The nanobody covers a patch of the ribosomal silencing factor RsfS where a largely hydrophobic sheet meets a short helical stretch, bordered by loops and charged side chains. The binder's CDR3 lies across this patch, and its CDR2 meets a loop at the edge. All structures and binding outcomes here are computed predictions, not measurements.

Target: MQEQSLLEAVIKGLQDKKASHINQLDLRELEHRIADYFIIAEAESKIQVRAIAQGVEDFALRMSKEKPYRTEGFENAEWIIVDFINIVVHIFQREARMHYQLEQLWGDAISTPIPD

Starting nanobody: QVQLVESGGGSVQAGGSLRLSCAASGNVSSIKSMGWFRQGPGKEREGVASIIRSDGSTYYTDSVKGRFTISQDNAKNTIYLQMNSLKPEDTAMYFCAGVNRFAGRFLFPPFYEYWGRGTQVTVSS

Co-folded model of the target and the binder:
């Protein structure tokens, strides 16, 4: 079985767990870039946010043999970060996403909406 | 194995100034960004300012721009936060934090890996 890229695995994990409004931010051209990509998605409930985060980790391991460097915010689940170093996955409860407006902060990144 | 120790907190009247210091020790070569975070009574921890150690680039949350200045002395592995024109709303426990990434504008506590114990700043009206 051929391994898929981590980016492909992350997106498939989000889609499999029915994350909403998936958006890719390409940061590679930014000075002092924090990562190559942010992948941002949301769900309505904390239970869904946790399930999505677990799905992302499961798909990354199965499809690309990658484990996250760390996962933060899992218990509270208003905003979970699954950090693969060059790819950082941000999974928000919907209200938290609207509050933090992470995409606005990186308005100079290349934004690509991903189909649900 | 990074340790961060804050100092310089205290009580001041509105309009006053304080200067915080944060000394880093241990494996400091693994820290690319350092920053200041704060947590007020009953509030979530929030970012205040950050600095990229290699070139001194600074980033600030909007509520402190023009009043607070982050700076560094890399020979001492120390960052500072000069806080001017203090308001009662600035009352908080202030934390020093570090991460082995170019955090920059990303002033979110969960992204930072190393944390100090904090120093209290109280601004009375």
């Amino acid at each position: 079985m051929q391994e898929q890229s981590l980016l492909e695995a992350v997106i498939k994990g989000l889609q499999d767990k029915k994350a909403s409004h998936i958006n890719q931010l390409d940061l590679r051209e930014l000075e002092h870039r924090i990562a190559d990509y942010f992948i941002i998605a949301e769900a309505e409930s904390k239970i869904q946010v946790r399930a999505i985060a677990q799905g992302v980790e499961d798909f990354a391991l199965r499809m690309s043999k990658e484990k996250p460097y760390r996962t933060e915010g899992f218990e509270n689940a208003e905003w979970i970060i699954v950090d693969f170093i060059n790819i950082v996955v941000h999974i928000f409860q919907r209200e938290a996403r609207m509050h933090y407006q992470l995409e606005q902060l990186w308005g100079d990144a290349i934004s690509t909406p991903i189909p649900d | 194995q990074v340790q961060l120790v804050e100092s310089g907190g205290g009580s001041v009247q509105a309009g006053g100034s304080l200067r915080l210091s944060c000394a880093a020790s241990g494996n400091v070569s693994s820290i690319k960004s350092m920053g200041w975070f704060r947590q007020g009574p009953g509030k979530e921890r929030e970012g205040v300012a950050s600095i990229i150690r290699s070139d001194g680039s600074t980033y600030y949350t909007d509520s402190v721009k023009g009043r607070f200045t982050i700076s560094q002395d890399n020979a001492k592995n120390t960052i500072y936060l000069q806080m001017n024109s203090l308001k009662p709303e600035d009352t908080a426990m202030y934390f020093c934090a570090g991460v082995n990434r170019f955090a920059g504008r990303f002033l979110f506590p969960p992204f930072y890996e190393y944390w100090g114990r904090g120093t209290q700043v109280t601004v009375s009206s």

Numbering is sequential along each chain, with no antibody scheme. Mutations are always in the binder.

## Round 1: R105N/F108K/E113Q

In CDR3, R105 forms a salt bridge with target D108, F108 rests against target W79, Y100 and L102, and E113 pairs with target R70. Changing all three sends predicted affinity sharply down, and no reliable binding mode emerges. Two salt-bridging charges go and a lysine replaces a ring in greasy surroundings, but their shares cannot be separated.

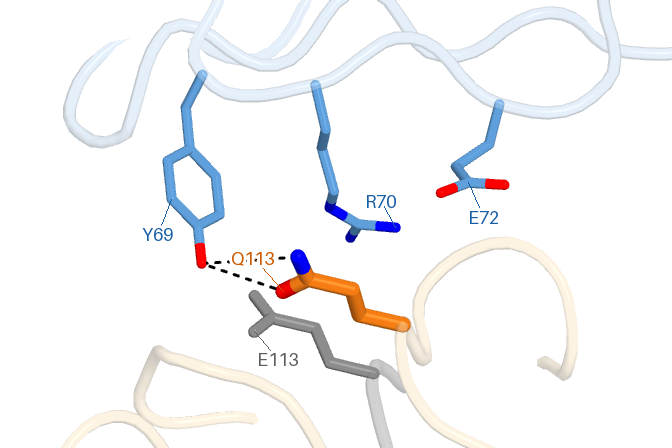
E113Q beside target Y69, R70 and E72, with the old side chain gray, the new one orange and target residues blue. The close-ups each come from a single predicted structure, whose polar contacts are dashed; a bond that most other predictions lack is treated as absent in the text.

## Round 2: F108I

Isoleucine alone replaces the ring that contacts target W79, Y100 and L102. The variant ranks far lower, and its placement is uncertain. Hydrophobicity is apparently not enough: a short, branched side chain probably cannot cover these aromatics as a flat ring does.

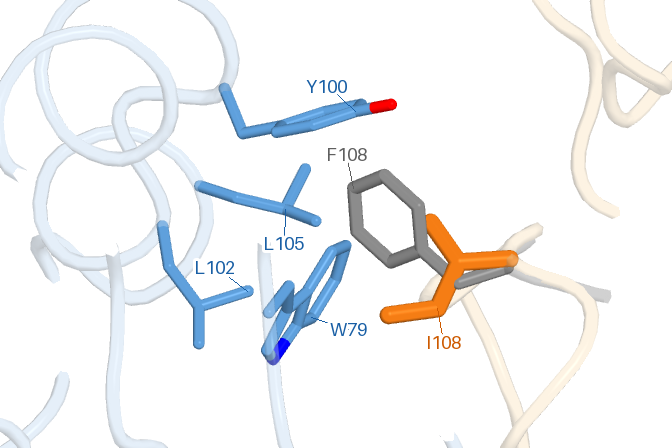
F108I laid onto the earlier pose, with target W79, Y100, L102 and L105.

## Round 3: R105D/F106Y/E113H

Along with the two salt-bridging residues, this changes F106, which nestles among target I34, W79, H90, L102 and W106. Predicted affinity falls steeply, leaving no trustworthy pose. An aspartate near target D108 could be repelled, though any of the three mutations may contribute.

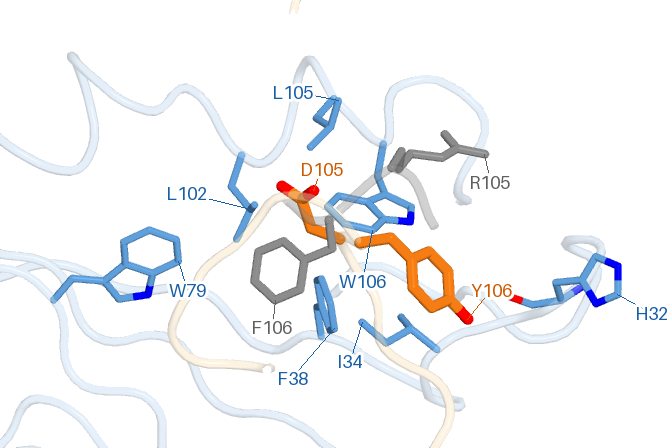
F106Y and R105D laid onto the earlier pose, with target residues including I34, W79, L105 and W106.

## Round 4: F106Y

Here the only change is a hydroxyl on the ring in that mostly nonpolar pocket. The design ranks lower. Tyrosine keeps target I34, H90 and W106 and reaches F38, but loses W79 and L102, suggesting that the ring shifts to accommodate its polar tip.

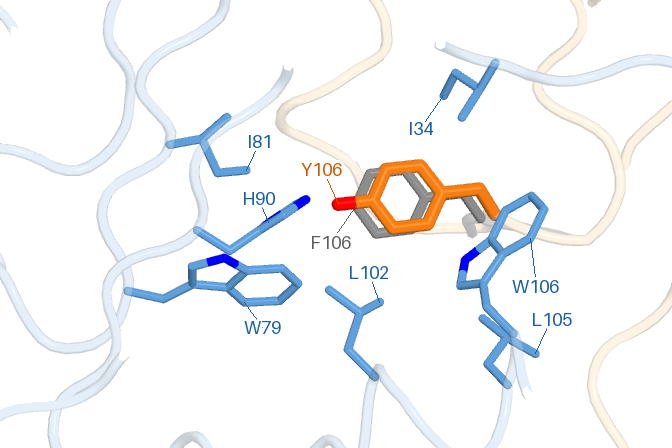
F106Y among target residues including I34, W79, H90, L102 and W106.

## Round 5: F108D

Aspartate takes the place of the phenylalanine against target W79, Y100 and L102. The result is a large fall in predicted affinity, with no dependable docking. A small carboxylate would offer little packing here and be costly to strip of water.

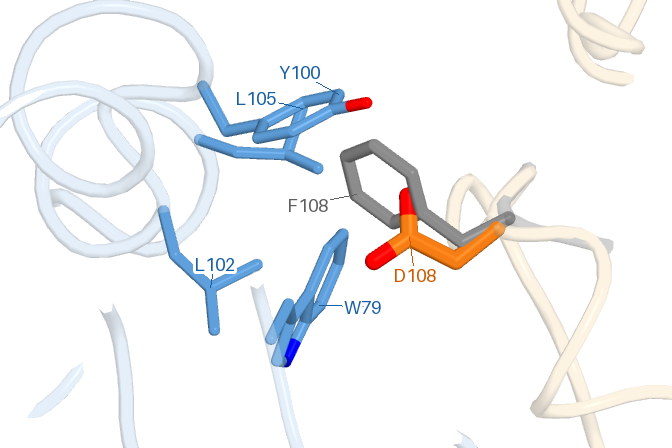
F108D laid onto the earlier pose, with target W79, Y100, L102 and L105.

## Round 6: F102S

F102, in CDR3, leans on target H32 in the edge loop. With serine, the ranking is essentially unchanged, and the starting design remains the running best. Serine still touches H32, so the ring seems dispensable.

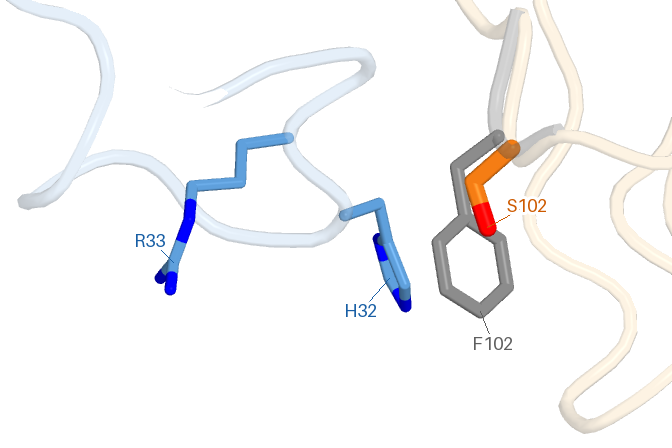
F102S beside target H32 and R33.

## Round 7: D55A

D55, in CDR2, hydrogen-bonds to target H32 while sitting near the like-charged E31. Predicted affinity falls a long way. Alanine only grazes H32, and binder P110 loses its backbone hydrogen bond to target R70. The bond to H32 probably steadies the wider pose, outweighing any repulsion from E31.

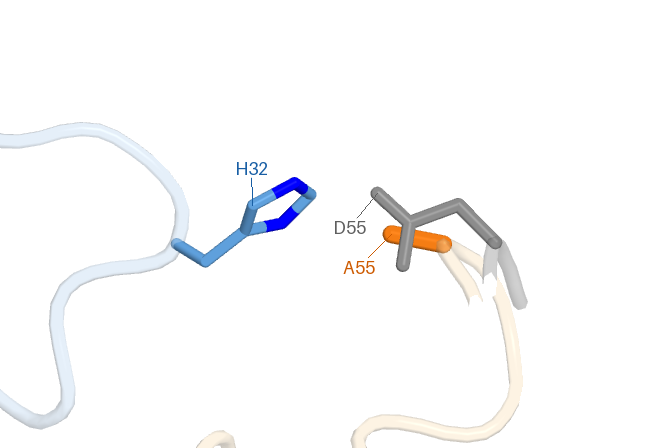
D55A beside target H32.

## Round 8: S54G

Neighboring S54 merely brushes target H32. The glycine variant ranks about level and is not kept. It makes no lasting target contact, but there was evidently little to lose.

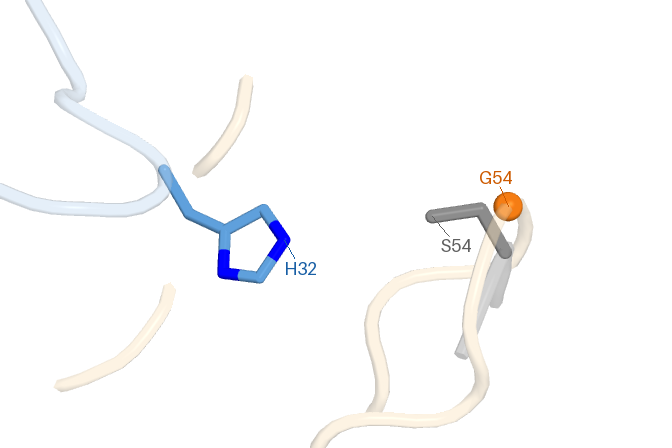
S54G near target H32.

## Round 9: E113G

E113 hydrogen-bonds to target Y69 and forms a salt bridge with R70, lying against both. Without its side chain, predicted affinity falls. Glycine retains none of these contacts and may also loosen the end of CDR3.

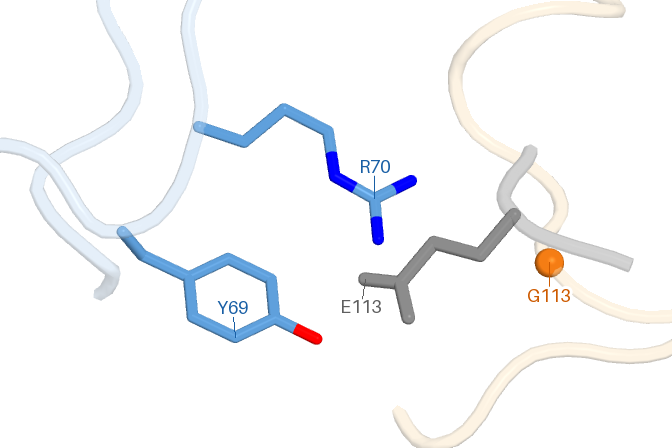
E113G beside target Y69 and R70.

## Round 10: P110Q

P110, in CDR3, contributes a backbone hydrogen bond to target R70. Predicted affinity rises with glutamine, making this the running best. In place of that bond, Q110 lies against target W79 and hydrogen-bonds to Y100. Its longer, polar-tipped side chain likely reaches surface that proline cannot.

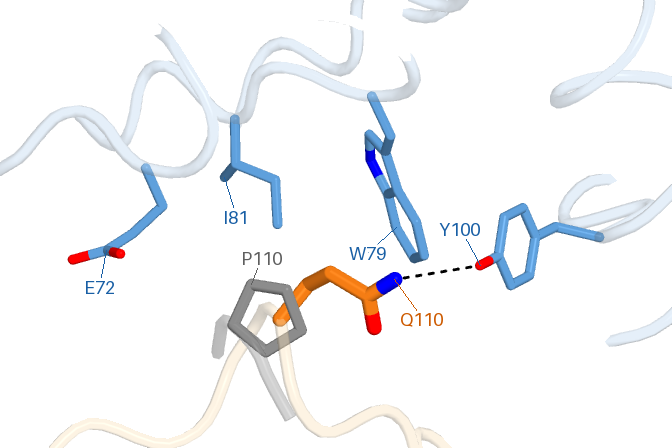
P110Q with target E72, W79, I81 and Y100.

## Round 11: V28T/S57T/F111W

V28 in CDR1 has no regular target contact, S57 in CDR2 skims target H32, and F111 in CDR3 touches target I34 and bonds through its backbone to R70. The variant ranks higher, and all three mutations carry forward.

T28 still makes no steady contact, while T57 settles against H32. W111 keeps the old interactions and spreads over target R70, I81, D83 and V88, and binder Q110 gains target I81 and a hydrogen bond to the W79 backbone. The larger ring is a plausible cause, but this round does not isolate it.

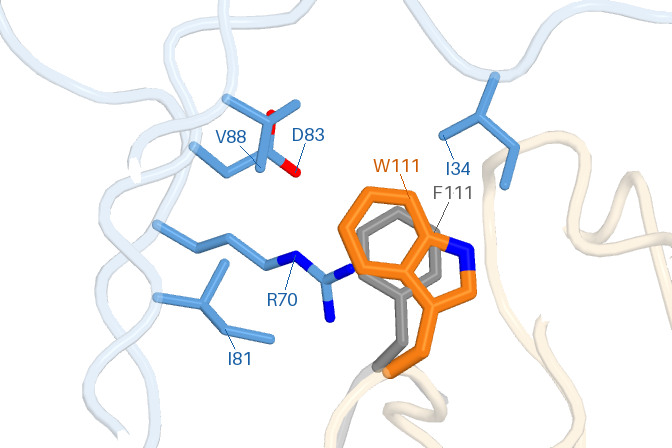
F111W with target I34, R70, I81, D83 and V88.

## Round 12: Y59N/F108T/E113D

Y59 in CDR2 lightly touches target H32, F108 now contacts target W79, Y100, L102 and L105, and E113 holds target Y69 and R70. This combination ranks far below the running best.

N59 loses contact, T108 misses both leucines, and binder F106 slips off target H90. D113 keeps the salt bridge but loses Y69 and sits near the negative target E72. Shortening either CDR3 side chain could explain the fall.

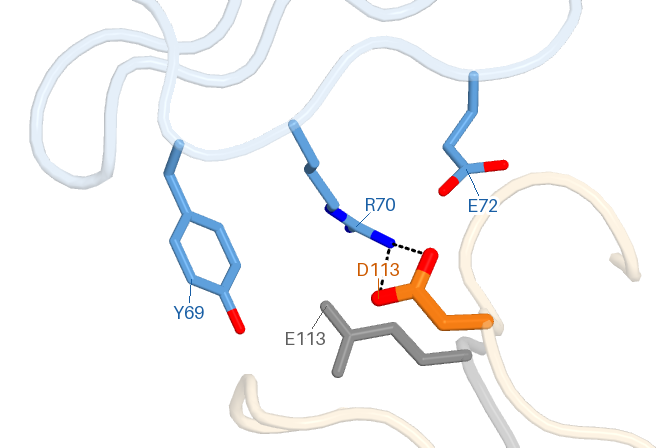
E113D beside target Y69, R70 and E72.

## Round 13: F102N/F106Y/F108I

These mutations replace three CDR3 phenylalanines: F102, now only grazing target H32, R33 and I34, and the two bedded around target W79 and L102. Predicted affinity falls. N102 stays marginal, Y106 loses target H90, and I108 loses target L102 and L105. The latter two mutations each hurt alone, so they are the likelier causes.

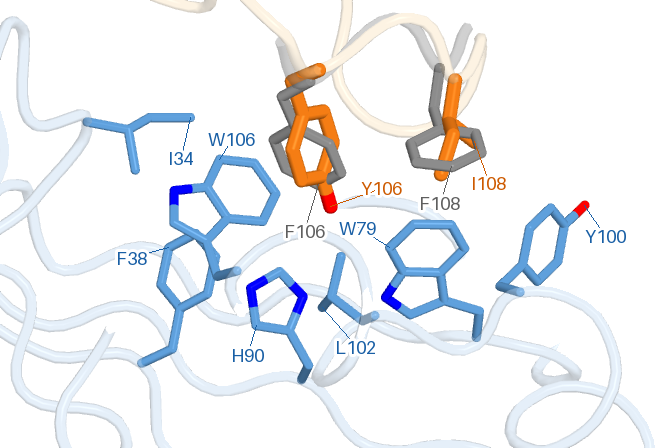
F106Y and F108I with target residues including W79, H90, Y100, L102 and W106.

## Round 14: W111E

Glutamate replaces the indole spanning target I34, R70, I81, D83 and V88. The design ranks much lower and cannot be placed with confidence. Although R70 could offer a countercharge, the acid would face hydrophobic side chains and D83, probably a poor exchange for the ring.

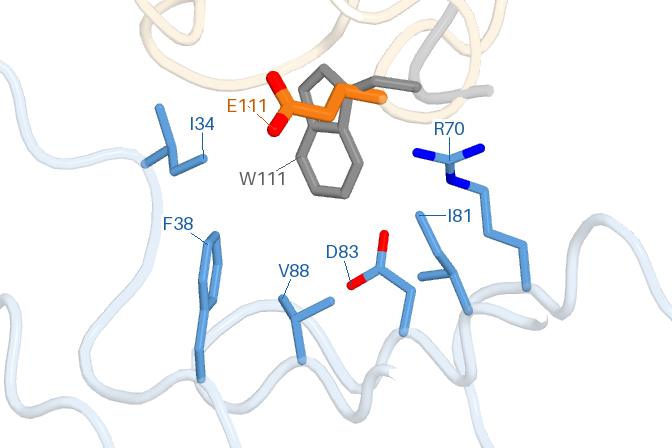
W111E with target I34, F38, R70, I81, D83 and V88.

## Round 15: F102I

F102 has only glancing contact with target H32, R33 and I34. With isoleucine, predicted affinity rises, and the variant becomes the running best. I102 sits more firmly against H32, while binder F108 loses target L102. A branched side chain may fit this edge better, but serine also touched H32 without a gain, so contacts explain this only partly.

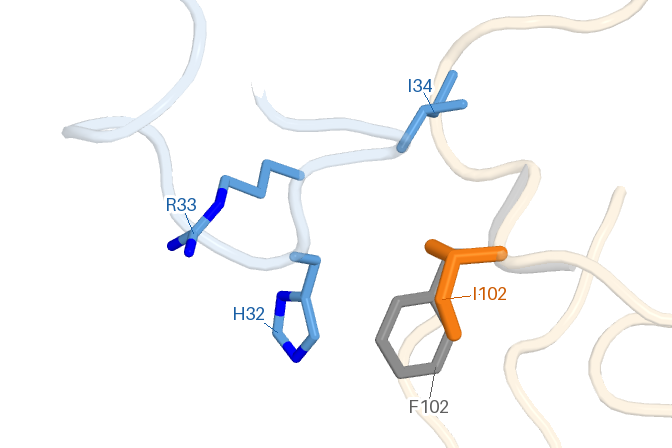
F102I beside target H32, R33 and I34.

## Round 16: R105Y

R105 lies along target L105 and W106, hydrogen-bonds to the L105 backbone and pairs with D108. Tyrosine ranks far lower. It preserves the packing and hydrogen bond but not the salt bridge, which points to the charge as important. Binder T57 and W111 also lose contacts, so the disturbance seems to spread.

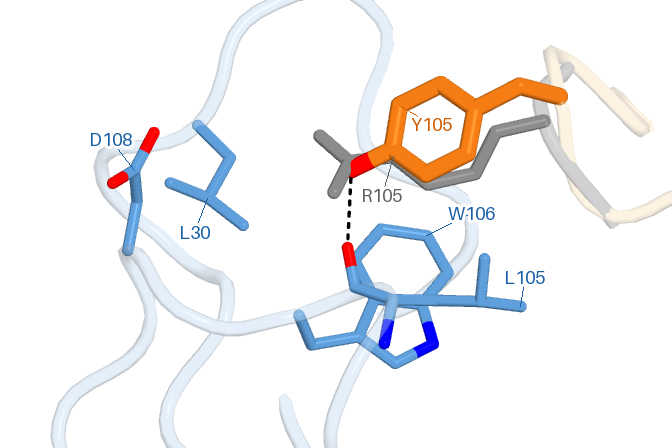
R105Y with target L30, L105, W106 and D108.

## Round 17: W111F

This restores the original phenylalanine where tryptophan covers target I34, R70, I81, D83 and V88. Down goes predicted affinity, by a large margin. F111 keeps only I34 and the backbone bond to R70, and binder Q110 loses I81 and its bond to W79. This isolates the tryptophan's value and supports it as a main source of the gain in round 11.

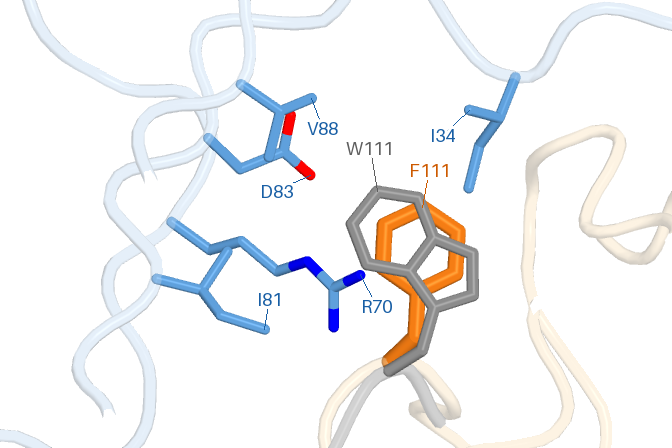
W111F with target I34, R70, I81, D83 and V88.

## What the target wants

The best design overall comes from round 15 and carries V28T/S57T/F102I/P110Q/F111W. It ranks far higher than the start, with a confidently predicted interface.

Final nanobody: QVQLVESGGGSVQAGGSLRLSCAASGNTSSIKSMGWFRQGPGKEREGVASIIRSDGTTYYTDSVKGRFTISQDNAKNTIYLQMNSLKPEDTAMYFCAGVNRIAGRFLFPQWYEYWGRGTQVTVSS

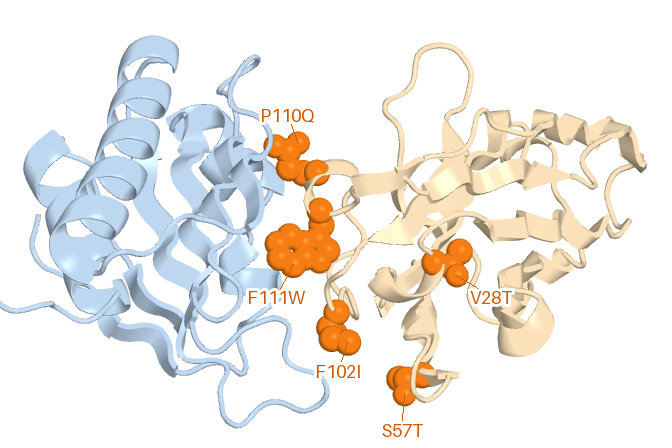
The final complex, with the target pale blue, the binder pale orange and side chains that differ from the start as orange spheres.

The predictions favor an aromatic core in CDR3: F106 in the pocket formed by target I34, W79, H90, L102 and W106, F108 against target W79 and Y100, and W111 across the sheet around target I81 and V88. Glutamine at binder position 110 extends that coverage.

Around the core, they favor specific polar partners: binder R105 for target D108, E113 for target Y69 and R70, and D55 for target H32. Binder R101 also pairs with target D83, though it is never varied. The edge is more forgiving, tolerating glycine at binder 54 and serine at 102, where isoleucine ranks best.

The changes to avoid, by these predictions, are smaller or charged side chains at binder 108 and 111, a hydroxyl on the ring at 106, and removal of the charged groups at 55, 105 and 113.